Nanobody variants against methionine--tRNA ligase

The target was methionine--tRNA ligase: MEEAPVEEKKEEIPTEATYSDFAKLELKVGLVKSAEILEKSEKLLRLTVDFGTEERQVLSGIRKFYSPEDVVGKKFVFVTNLQRRKIMGLESQAMIMAAEDENGIVLLQPEKDITPGSKVC

The starting nanobody (both chains are numbered sequentially): QVQLQESGGGLVQPGGSLRLSCAASGFTSSNYFDSWVRQAPGEGREWVSSIESGDGETYYADSVKGRFTIARDNVKNTLYLLMDSLKSDDTAVYYCARTDTKTQKRSWGQGTQVTVSS

All structures and binding effects described here were predicted by computation, and none was measured.

1. Y59->I + T101->S scored far below the starting design. Binder Y59 in CDR2 had rested against target K33, while T101 in CDR3 only grazed target G73, K75 and D113. The variant could not be placed reliably on the target. Losing the aromatic ring beside the lysine is a plausible cause, but the two mutations were not separated.

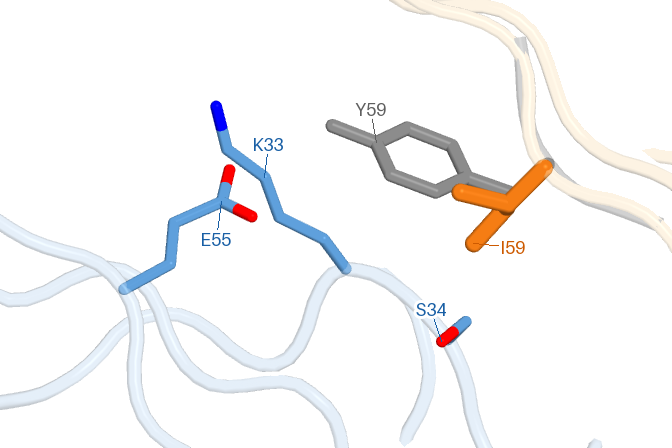
Y59->I laid onto the earlier pose, with the old side chain in gray, the new one in orange and target K33, S34 and E55 in blue. Only one of the repeated predictions is pictured each time, with dashes for its possible hydrogen bonds; the text counts only contacts that most of the models share.

2. R106->K came out ahead of the start in the prediction and became the running best. Both arginine and lysine at this CDR3 position hydrogen-bonded to the backbone of target E69, and framework R45 of the binder stopped packing against E69. Lysine's smaller charged group may sit more easily beside this acidic residue, though the contacts did not explain the gain.

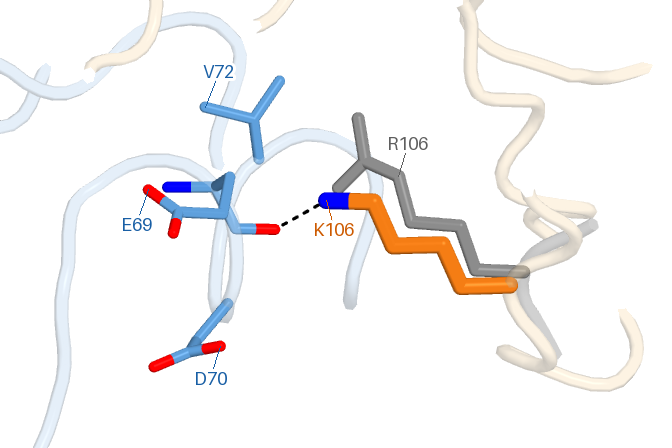
R106->K with target E69, D70 and V72.

3. T101->Y was computed to be strongly unfavorable relative to the running best. Threonine had lain against target G73, and with tyrosine there was no dependable binding mode to inspect. The much larger ring apparently did not suit the binder as it then stood.

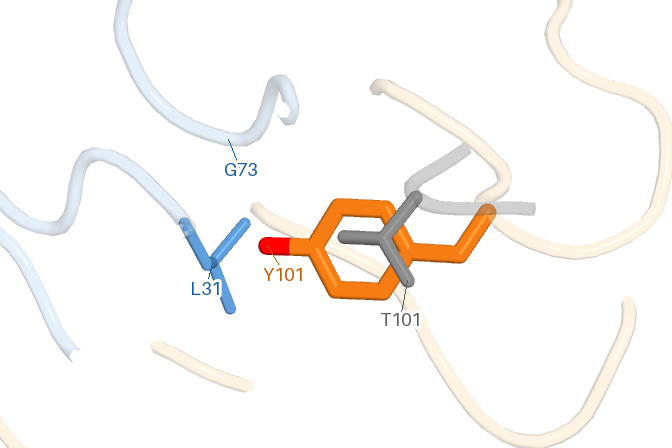
T101->Y superimposed on the earlier pose, near target L31 and G73.

4. T99->V scored about level with the running best and was not kept. This CDR3 threonine had touched target G73 and K74, whereas valine touched only K74. Valine has nearly the same shape, with a methyl in place of the hydroxyl, so the hydroxyl probably contributed little.

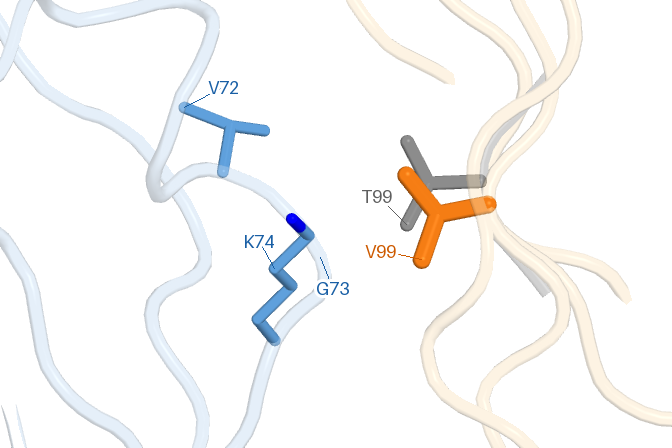
T99->V alongside target V72, G73 and K74.

5. With Q104->T, the design came out far behind in the prediction. The CDR3 glutamine had packed against target K74 and K75 and hydrogen-bonded to Q109 and the K75 backbone. No convincing complex emerged with threonine, whose short, branched side chain may have been unable to reach the partners used in this arrangement of the loop.

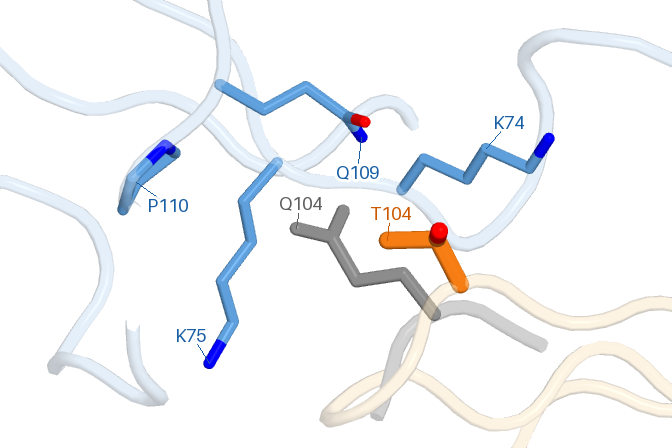
Q104->T with target K74, K75, Q109 and P110.

6. Y59->E + K106->N scored far below the running best, and its placement on the target was uncertain. Binder Y59 had covered target K33 and S34, and K106 had hydrogen-bonded to the backbone of target E69. One mutation traded a ring for a negative charge, and the other shortened a side chain and removed its positive charge. Either could have been responsible.

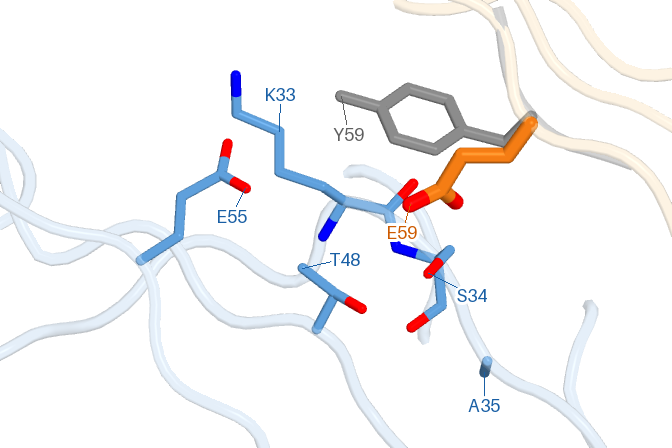
Y59->E laid onto the earlier pose, with target K33, S34, A35, T48 and E55.

7. K102->R was computed to be roughly neutral, so lysine stayed. Both side chains reached from CDR3 to target D113. Arginine added a salt bridge to it, and binder W47 picked up contact with target V72. An extra ion pair can bring little net benefit, perhaps here because both charges had to give up contact with water.

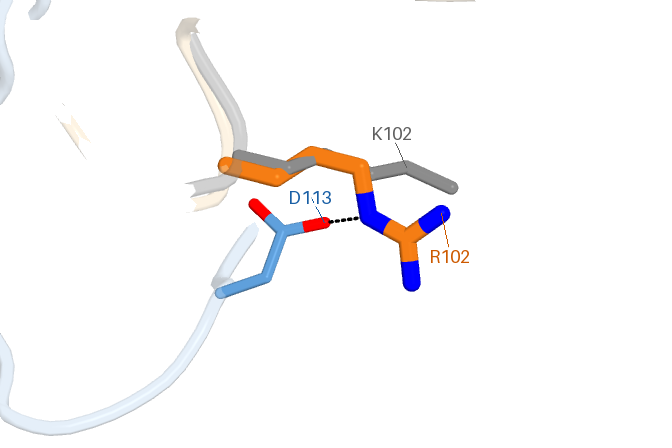
K102->R next to target D113.

8. E52->Y + T101->Y came out far ahead in the prediction, and both joined K106 in the running best. In CDR2, E52 had formed a salt bridge with target K33; Y52 gave that up, kept the packing on K33 and extended it to L31. Y101 went beyond threonine's contact with target G73, hydrogen-bonding to its backbone and lying against K75 and D113. Elsewhere, binder S50 gained a hydrogen bond to the target K33 backbone, and binder R45 and W47 gained packing on target E69 and V72, respectively. Binder E57 was no longer close to the like charge of target E55, while T99 lost its packing on target G73 and K74. Since T101->Y alone had scored far lower in variant 3, its effect evidently depended on position 52. The rings may have settled the interface together, but E52->Y was never tested alone.

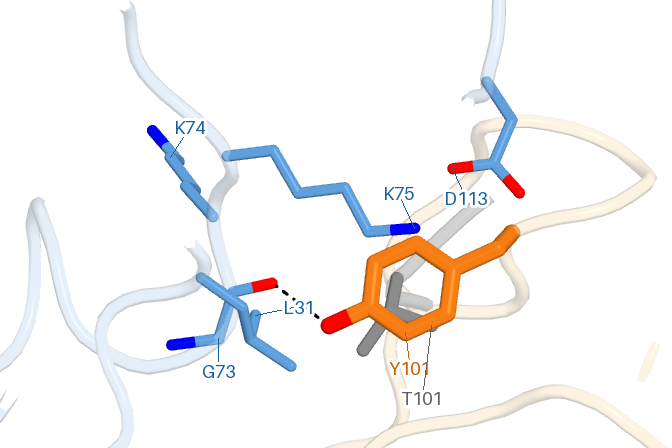
T101->Y among target L31, G73, K74, K75 and D113.

9. Y52->T + T103->S was computed to be highly unfavorable against the new running best, and gave no trustworthy pose. Binder T103 in CDR3 had made no consistent contact with the target, whereas Y52 had lain across target L31 and K33. Loss of the ring was therefore the likelier cause, although an effect of S103 on loop shape could not be excluded.

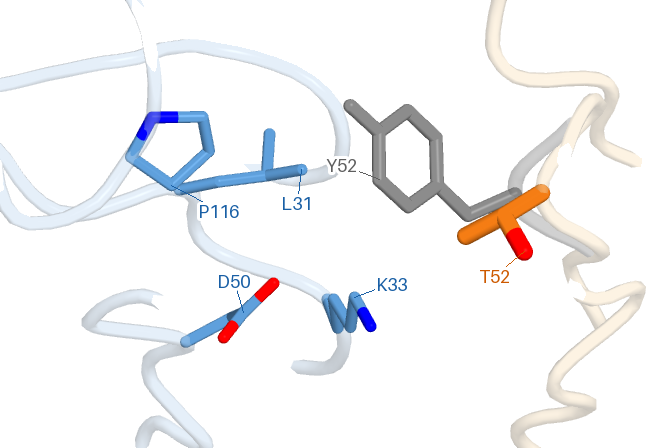
Y52->T overlaid on the earlier pose, with target L31, K33, D50 and P116.

10. S50->I scored far below the running best. The small CDR2 serine had hydrogen-bonded to the backbone of target K33, and the variant lacked a well-defined docking position. Isoleucine's side chain cannot make that bond, and its bulk probably crowded a spot close to the target's main chain.

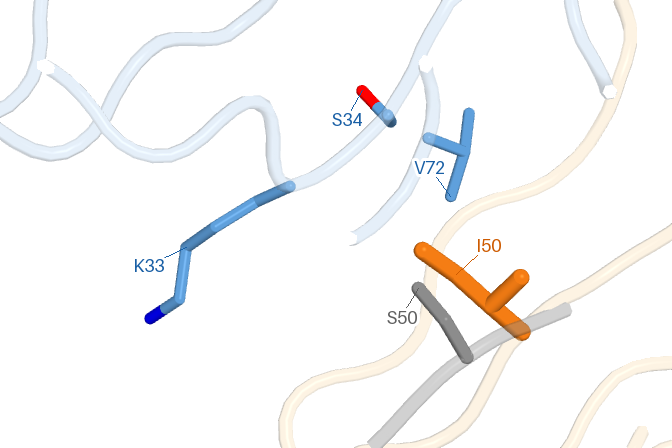
S50->I with target K33, S34 and V72.

11. T99->V, now made in the background with both new tyrosines, came out about even in the prediction and was not carried forward. Threonine and valine each only brushed target G73. As in variant 4, changing polarity at the same size seemed to matter little.

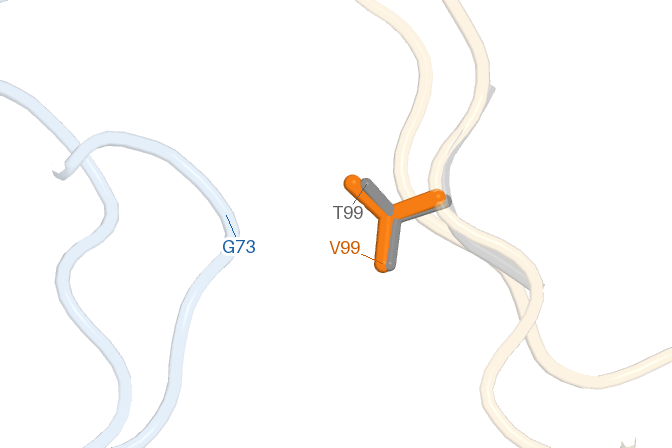
T99->V beside target G73.

12. Y52->F came out far behind the running best in the prediction. Phenylalanine retains the ring that had packed against target L31 and K33, yet no reliable complex was modelled. This pointed to a role for the tyrosine hydroxyl, but no hydrogen bond from it to the target had been seen, so the contacts left the drop unexplained.

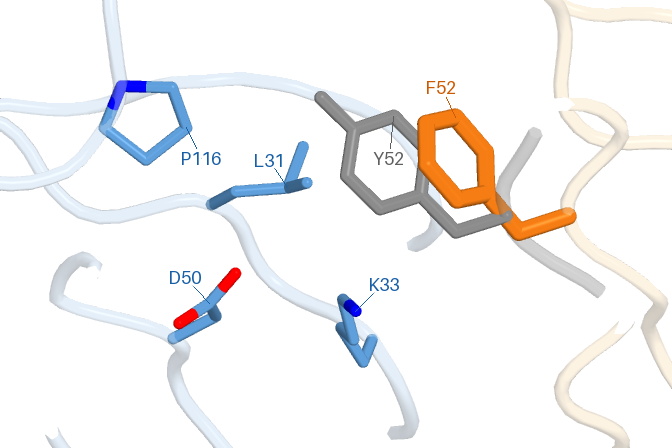
Y52->F with target L31, K33, D50 and P116.

13. D55->G was computed to be strongly unfavorable. The CDR2 aspartate had formed a salt bridge with target K33, despite lying near the acidic target residues D50 and E55. With glycine, the binding mode became uncertain. The ion pair may have outweighed the nearby repulsion, or glycine may have made the loop too flexible.

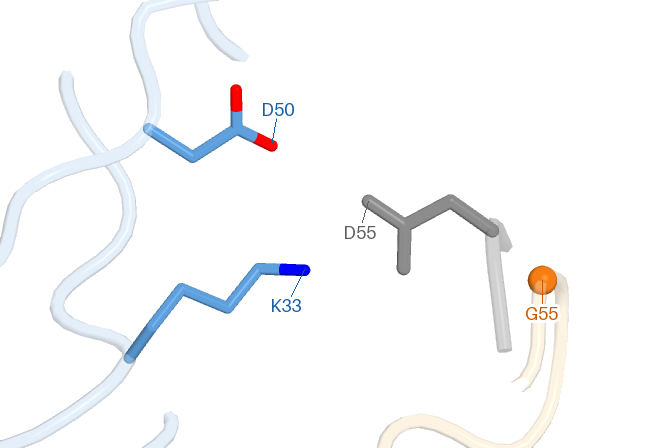
D55->G near target K33 and D50.

14. Q104->M scored about the same as the running best, and glutamine was retained. By this stage Q104 had different partners than in variant 5, hydrogen-bonding to the backbone of target E111 and leaning on K112. Methionine lost the bond but packed against K112 and D113, suggesting that a flexible side chain of similar length could compensate.

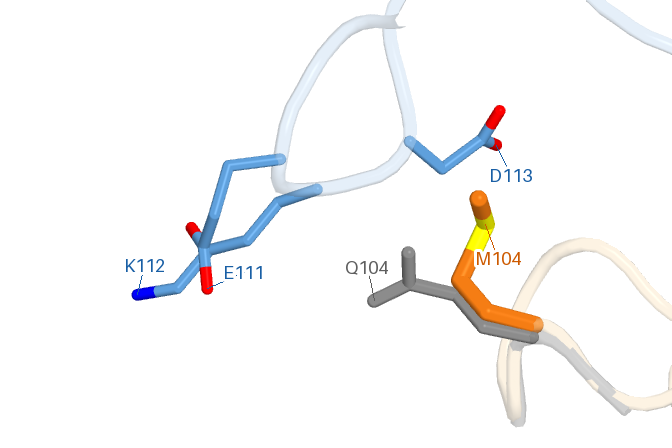
Q104->M with target E111, K112 and D113.

15. T99->I scored above the running best and was carried forward. Where threonine had only skimmed target G73, isoleucine packed against it. Glycine leaves its backbone open to a neighboring side chain, and because valine had made no difference, the gain probably came from isoleucine's extra reach more than from removing the hydroxyl.

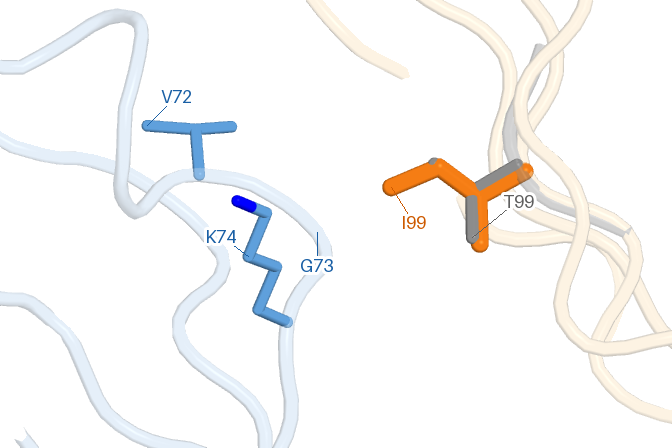
T99->I alongside target V72, G73 and K74.

16. Y59->W put the design far behind in the prediction. Tyrosine had packed against target K33, S34 and E55 and hydrogen-bonded to E55, while the tryptophan variant could not be docked with confidence. The indole is larger and lacks the hydroxyl, so this site seemed to need tyrosine's particular shape or polarity as well as a ring.

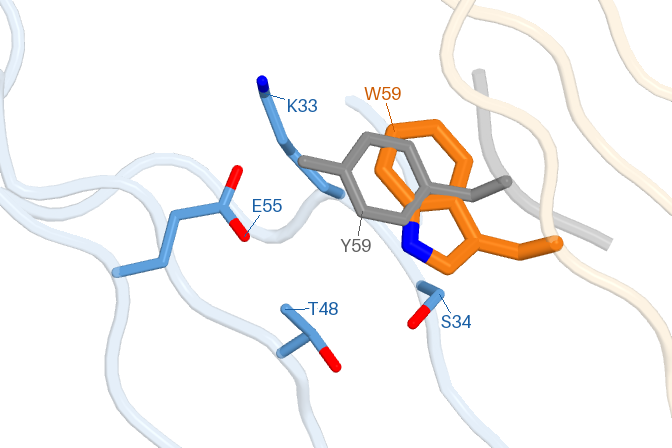
Y59->W with target K33, S34, T48 and E55.

17. F33->W + Q104->N was computed to be about neutral, and neither mutation was kept. In CDR1, binder F33 had contacted target K33, V72 and G73; tryptophan instead packed against G73 and K74 and hydrogen-bonded to the G73 backbone. N104 lost glutamine's contacts with target E111 and K112 and only grazed K74. The pose shifted, bringing binder Y59 onto target V72 and G73 and binder K106 into a salt bridge with target D70. Meanwhile, binder R45 and Y52 lost their packing on target E69 and L31, respectively, and binder S50 lost its hydrogen bond. The gains and losses appeared to cancel.

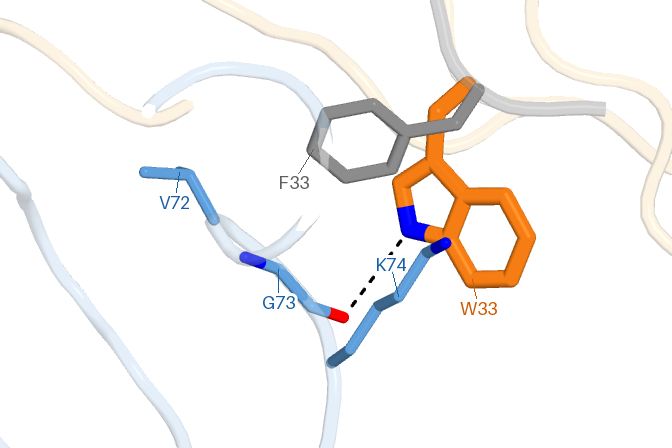
F33->W with the old binder laid onto the new pose, near target V72, G73 and K74.

The best design overall carried E52->Y + T99->I + T101->Y + R106->K. It scored far above the start and had a confidently predicted interface.

Its sequence: QVQLQESGGGLVQPGGSLRLSCAASGFTSSNYFDSWVRQAPGEGREWVSSIYSGDGETYYADSVKGRFTIARDNVKNTLYLLMDSLKSDDTAVYYCARIDYKTQKKSWGQGTQVTVSS

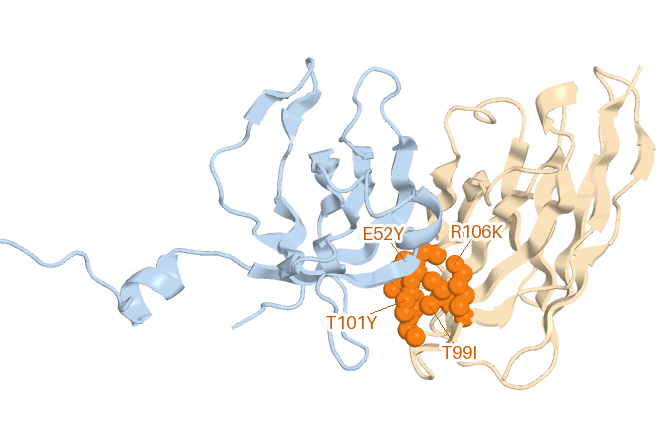
The whole final complex, with the target in pale blue, the binder in pale orange and side chains that differ from the start as orange spheres.

Against this target, the predictions favored a CDR2 gathered around target K33. That meant a small serine at binder position 50 to bond to its backbone, tyrosines at 52 and 59 to pack against it, and an aspartate at 55 to pair with its charge. In CDR3, they favored isoleucine at 99 against target G73, lysine at 106 in a salt bridge with target E69 and, provided Y52 was present, tyrosine at 101 spanning target G73, K75 and D113. Binder F33 and W47 added aromatic packing around target V72, and binder D62 paired with target R46, though none of these was varied alone.

There was some latitude for arginine at binder position 102 and, in the later background, methionine at 104. The predictions argued against phenylalanine at 52, isoleucine at 50, glycine at 55 and, in the earlier background, threonine at 104. They also favored leaving binder Y59 in place, since every variant that replaced it scored far lower.